A nanobody against a Corynebacterium ATP-binding protein

The surface covered by this nanobody, on an ATP-binding protein from Corynebacterium, consisted of a helix, the loops at its ends and a nearby strand. It offered acidic side chains, hydrophobic patches and exposed backbone. All structures and binding outcomes here were computed, and none was measured in an assay.

Target sequence: MDIKIGLADTPRELVIKLPEGQEDFISTIEQAIDAGQATVKVVDDKERTYLIRTDRIAYVEQGSTTARSVGFMR

Starting nanobody: EVQLVESGGGVVQPGGSLRLSCAASGFTFSSKTMYWYRQAAGIERELIASISSYGRTFYVDSVKGRFTISRDNSENTMYLQMNSLRAEDTGLYYCATLLRYSGRLGLVWGQGTLVTVSS

Predicted structure:
Amino acid sequence: MDIKIGLADTPRELVIKLPEGQEDFISTIEQAIDAGQATVKVVDDKERTYLIRTDRIAYVEQGSTTARSVGFMR
Amino acid sequence: EVQLVESGGGVVQPGGSLRLSCAASGFTFSSKTMYWYRQAAGIERELIASISSYGRTFYVDSVKGRFTISRDNSENTMYLQMNSLRAEDTGLYYCATLLRYSGRLGLVWGQGTLVTVSS
């Protein structure tokens, strides 16, 4: 399960592969953004930790593996 | 129906000022972080400022100290005060918020208001 995060200071997407059981991590990010939390922590399936500034997030998409994303986003 | 309507754009000389407004409806404005983006010709939209539901602000370096974002939750309106305008500030200015639709938290945009800085 991938989560894609668009950041304001870069044209590239941050793509993070989430562990199994993380089916609605997008809600965690949304709540952090609107509550004004400074960062949100994302841990990938290889136990790498990302601290992402919430005021830099432009979009979040979860579960996308469409041909558009795969073909052109590597 | 969600609507974001920008206004206040125009033509201004370098060093001048403009105040942009964003009227919002169709969602709970007071609970959402709001954004200003701009788009110059030939490039992608870029975030320039944001303001959280609690009033915490962020600015990119190119506008910091010159632009001030604010909000009035009683009027469902966000503002951008732009001072000391430069030619590179020319562009279409959008207000936005992140709304959730079926597995995606994505930006919803207004139509934009045009700011032209030229002598």

Residues were numbered sequentially along each chain, without an antibody scheme. At the start, the binder's CDR1 met the target helix at E30, I33 and D34, and CDR2 lay over the helix's end. CDR3 reached from target D24 to the strand running from A58 to Q62. Each step made one or more swaps in the current lead, the best binder up to that point.

In step 1, the S52N swap was predicted to compromise affinity for the target. S52 in CDR2 had only grazed target G36, and the variant could not be placed reliably. So faint a contact did not explain the loss, and serine stayed.

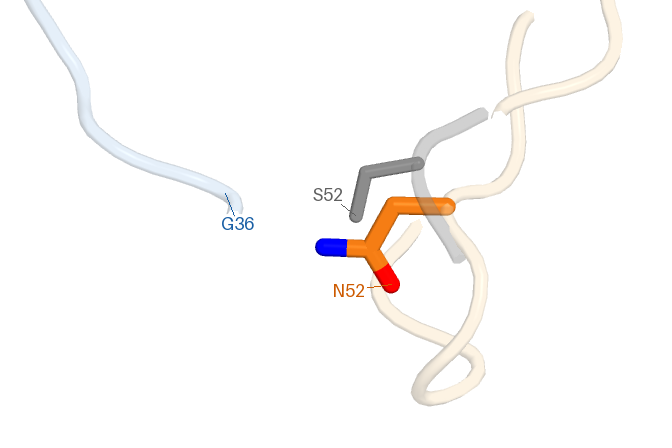
S52N is shown near target G36, with the old side chain gray, the new one orange and the target blue. In every panel, a dashed line is a polar contact in that particular model; the description keeps to bonds found in a majority of the models.

With T33N and R104Y in step 2, predicted binding came out far weaker than for the current lead. Binder T33 had packed against target I33 and hydrogen-bonded to I33 and D34, while binder R104 had formed a salt bridge with target E61. The variant had no dependable pose and was dropped, with either swap a possible cause.

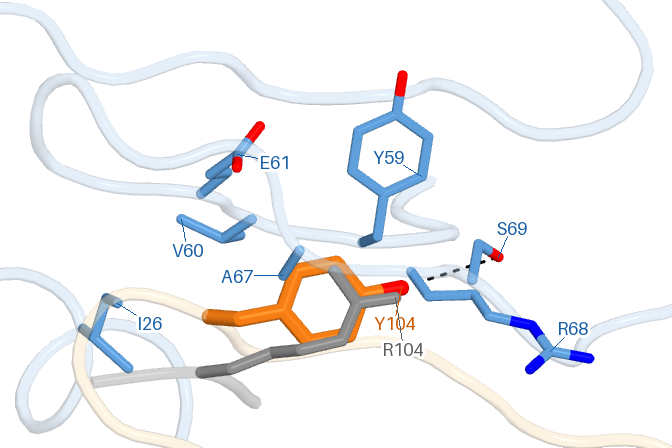
R104Y is shown with target residues including Y59, V60 and E61.

Step 3, L105D, gave a large predicted loss of affinity and was discarded. The CDR3 leucine had rested against target I26, E30 and V60, pairing its backbone with that of V60. No trustworthy pose emerged for aspartate, probably because it brought a negative charge to a largely hydrophobic site beside an acid.

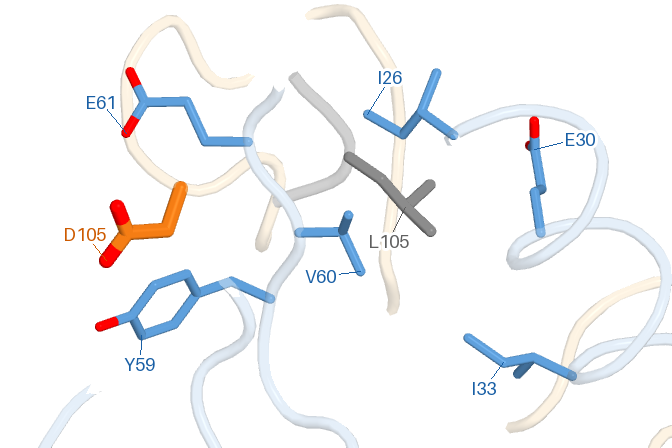
L105D is overlaid on the earlier pose, near target I26, E30, I33 and V60.

In step 4, K32H, R100H and L107I were predicted to compromise affinity severely. Binder K32 had formed salt bridges with target E30 and D34, binder R100 had engaged target D24, I26 and S27, and binder L107 had touched target A58. Histidine, shorter and mostly neutral, was probably a poor partner for those acids, though the combined swaps and an uncertain pose left the cause open. None was kept.

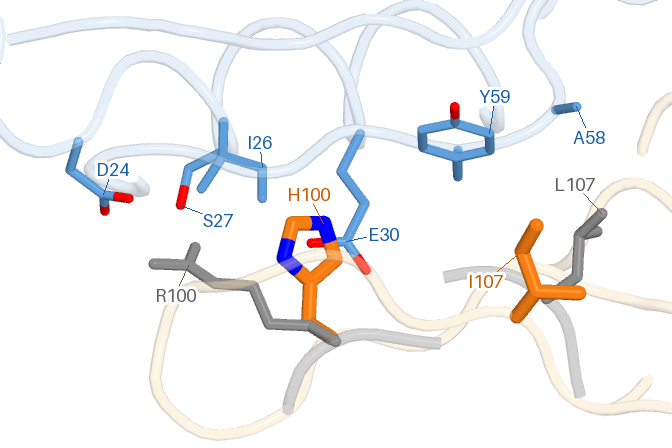
R100H and L107I are overlaid on the earlier pose, near target D24, I26, S27 and A58.

With F58Q in step 5, modelled binding came out stronger, and this variant became the current lead. The CDR2 phenylalanine had leaned on target D55 and R56, whereas glutamine held no lasting contact, and the binder shifted its pose. Releasing the ring may have let the rest of the interface settle better.

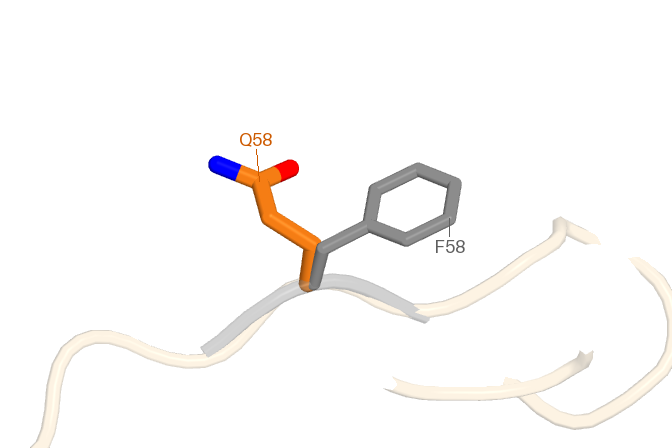
F58Q is shown with the old binder overlaid on the new pose and no target residue near enough to draw.

Step 6 combined S31D, Y35F and G106E and gave roughly unchanged predicted affinity. In CDR1, position 31 still brushed target D34, and position 35 still brushed target I33 while losing a faint touch on T54. CDR3 position 106 stayed in light contact with target A58 and Y59. These positions seemed peripheral, and the lead stood.

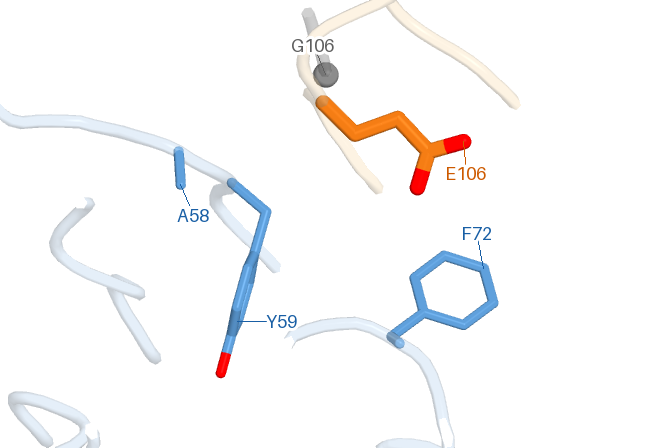
G106E is shown with target A58, Y59 and F72.

In step 7, S31R, S52V and R104M were predicted to cut affinity sharply. Binder R31 only skimmed target D34, V52 packed against target G36, and M104 touched target E61 and F72 as well as Y59, the arginine's partner in this lead. Elsewhere, binder S53 lost its hydrogen bonds to the backbone of target D34. The added packing apparently could not make up for what was disturbed, and the swaps were dropped.

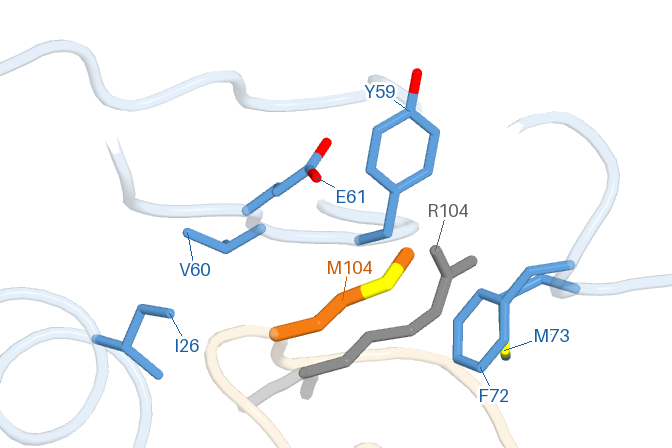
R104M is shown with target residues including Y59, E61 and F72.

With R104Y alone in step 8, computed binding came out far weaker than for the current lead. The arginine had lain against target Y59, and the tyrosine variant found no convincing placement. A flexible, positive side chain likely suited this spot near target E61 better than a rigid, neutral ring. Arginine stayed, and its removal might have sufficed to explain step 2.

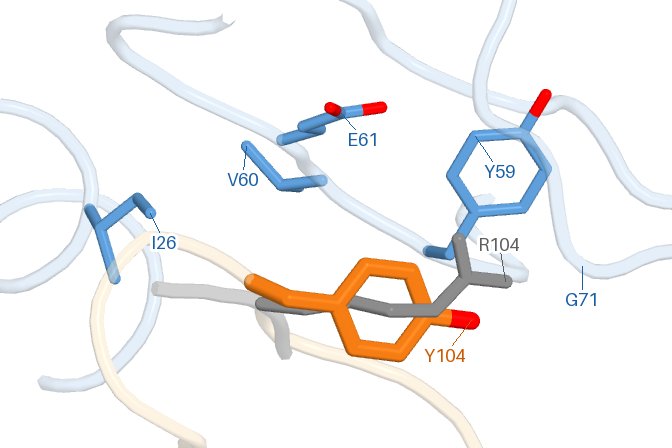
R104Y is shown with target I26, Y59, V60, E61 and G71.

Step 9 brought S53N, Y54G and Y101S and a predicted affinity gain, so all were carried forward. Binder N53 kept serine's hydrogen bonds to the backbone of target D34 and added packing against that residue. Binder G54 gave up tyrosine's hydrogen bond and packing with target A35, while CDR3 position 101 had no persistent contact before or after. A closer fit at D34 was a plausible reason, but no swap was tested alone.

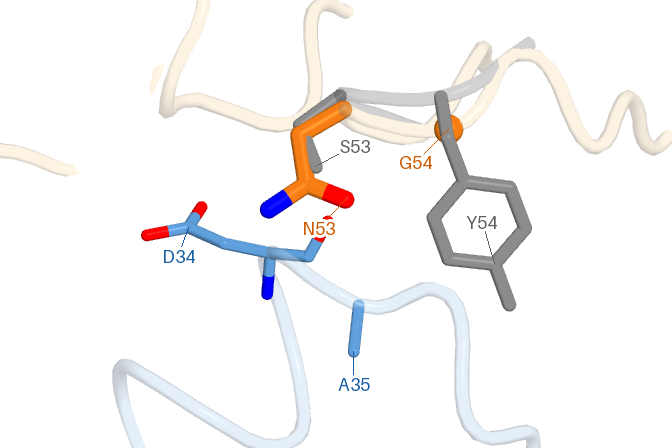
S53N and Y54G are shown with target D34 and A35.

In step 10, G106S and L107I were predicted to leave affinity about where it was. Binder position 106 still only skimmed target A58 and Y59. Binder I107 kept leucine's packing against target A58 but lost the backbone hydrogen bond to it, at no evident net cost. The lead was unchanged.

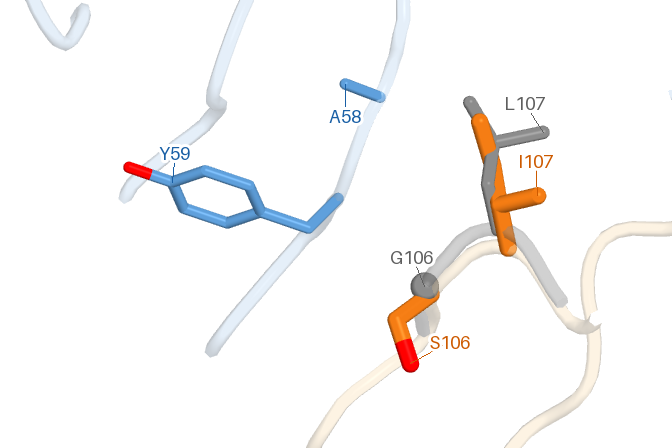
G106S and L107I are shown with target A58 and Y59.

With L98F and G103A in step 11, predicted binding came out stronger, and both entered the current lead. Binder L98 had touched only target I33, whereas phenylalanine also reached I57 and A58. Binder A103 preserved the backbone pairing with target Q62. Elsewhere, binder T33 gained packing against target D34, and binder L107 lost its packing against target A58. The larger ring may have filled hydrophobic space between helix and strand, although its share could not be separated from alanine's.

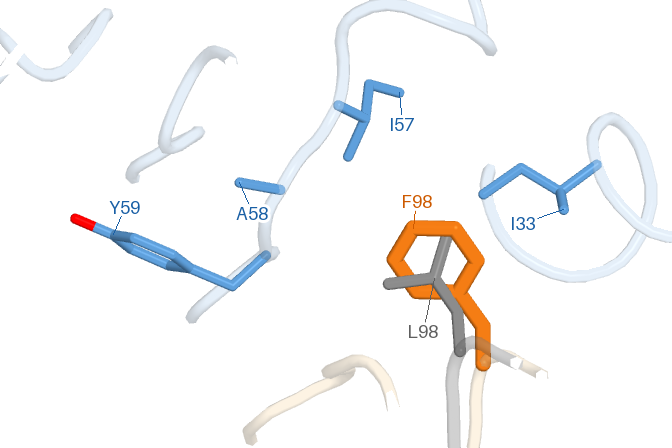
L98F is shown with target I33, I57, A58 and Y59.

Step 12, N53K with R104I, gave a large predicted loss and was set aside. Binder N53 had held the backbone of target D34, and binder R104 by now both packed against target Y59 and formed a salt bridge with E61. Isoleucine could not supply that charge pair, but with no reliable pose the loss could have arisen at either site.

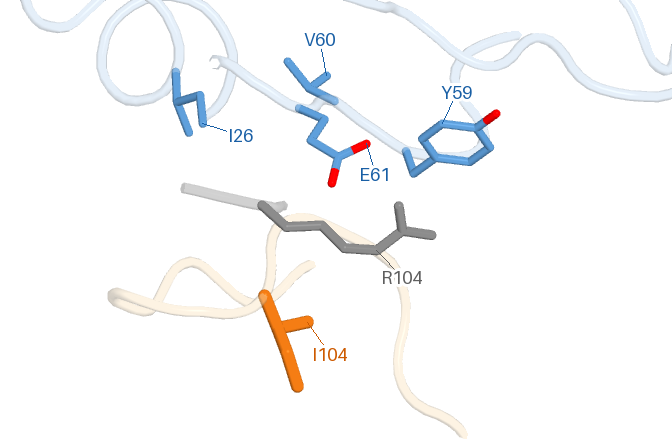
R104I is overlaid on the earlier pose, near target I26, Y59, V60 and E61.

In step 13, the S52D swap was predicted to spare affinity without improving it. Aspartate packed against target A35 and G36, which serine had only grazed, but the lead kept serine. The contacts did not reveal why aspartate was tolerated here when the similarly sized asparagine had hurt the starting design.

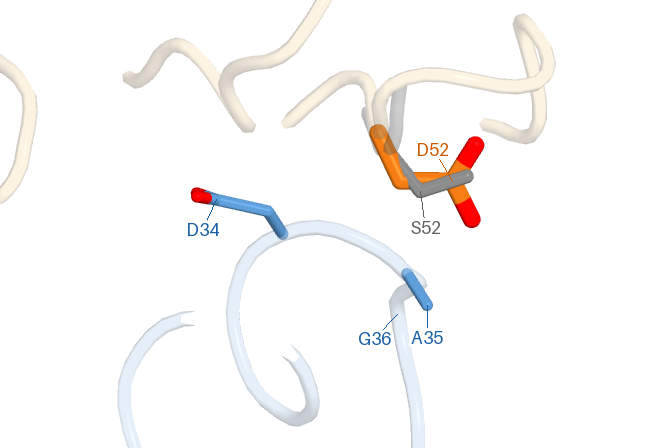
S52D is shown with target D34, A35 and G36.

With F98L and R100S in step 14, modelled binding came out far weaker than for the current lead. Binder L98 retained target I33 but no longer reached I57 or A58. Binder S100 hydrogen-bonded to target E30, replacing arginine's salt bridge to D24, packing against I26 and hydrogen bond to S27. Both shorter side chains plausibly contributed, and neither was kept.

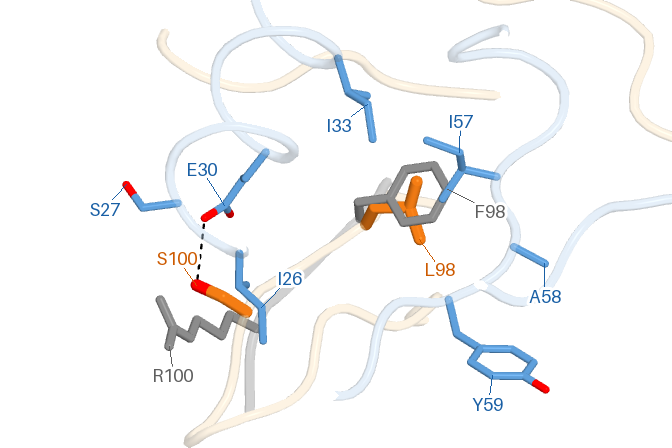
F98L and R100S are shown with target residues including S27, E30, I33 and I57.

Step 15 combined T33H, R100I and L105F and gave a steep fall in predicted affinity, with no credible pose. Binder T33 had fitted against target I33 and D34, and binder L105 against target E30 and V60, so rings may have crowded either site. Isoleucine also removed the charge that had paired binder R100 with target D24. The lead stood.

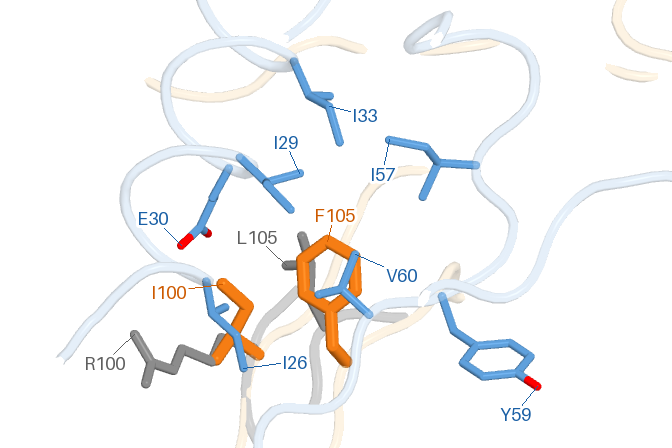
L105F and R100I are overlaid on the earlier pose, near target I26, E30, I33 and V60.

In step 16, the Q58K swap was predicted to leave affinity much the same. Glutamine had brushed target G36, and lysine extended that light touch to Q37 and A38, while binder R104 gained packing against target E61. Position 58 seemed to lie at the rim, and glutamine stayed.

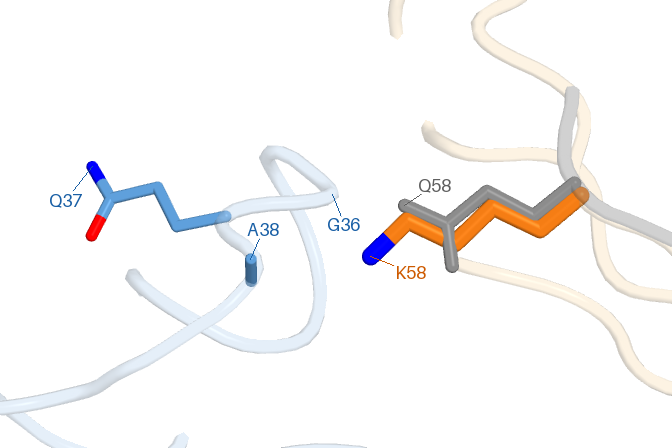
Q58K is shown with target G36, Q37 and A38.

With S52I, R56A and L105N in step 17, computed binding came out far weaker, and the swaps were rejected. Binder S52 and R56 had made only glancing contacts around target G36, whereas binder L105 had packed against target E30 and V60. Losing the leucine was the likeliest cause, given step 3, but that swap was not isolated and the variant's placement was uncertain.

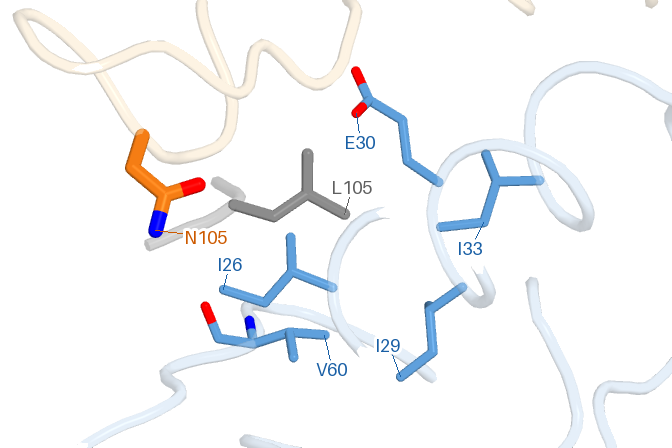
L105N is overlaid on the earlier pose, near target I26, I29, E30, I33 and V60.

The best design overall was the lead from step 11, carrying S53N, Y54G, F58Q, L98F, Y101S and G103A. It was predicted to bind far better than the starting nanobody, and its interface was modelled with confidence.

Final nanobody: EVQLVESGGGVVQPGGSLRLSCAASGFTFSSKTMYWYRQAAGIERELIASISNGGRTQYVDSVKGRFTISRDNSENTMYLQMNSLRAEDTGLYYCATFLRSSARLGLVWGQGTLVTVSS

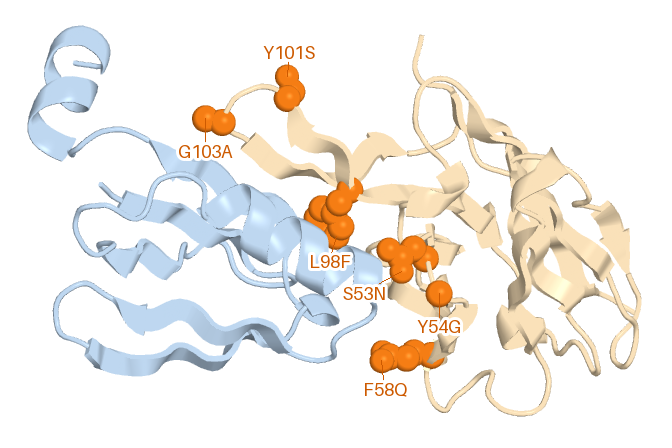
The whole final complex is shown with the target pale blue, the binder pale orange and side chains that differ from the start as orange spheres.

For this target, the predictions favored positive side chains facing its acids: binder K32 against target E30 and D34, R100 against target D24, and R104 against target E61 and neighboring Y59. They favored hydrophobic residues between helix and strand, with binder L105 on target V60 and binder F98, gained alongside A103, on target I33, I57 and A58. Compact polar residues, binder T33 and N53, held the backbone at the helix's end, while the backbones of binder A103 and L105 paired with the target strand. At binder position 58, glutamine was preferred to phenylalanine, and lysine did about as well as glutamine.

The clearest things to avoid, by these predictions, were aspartate at binder position 105 and tyrosine at 104, followed by asparagine at 52. Every variant that replaced binder K32, T33 or R100 also fared far worse, though always in company with other swaps. Extra contacts at the rim did not by themselves improve predicted binding.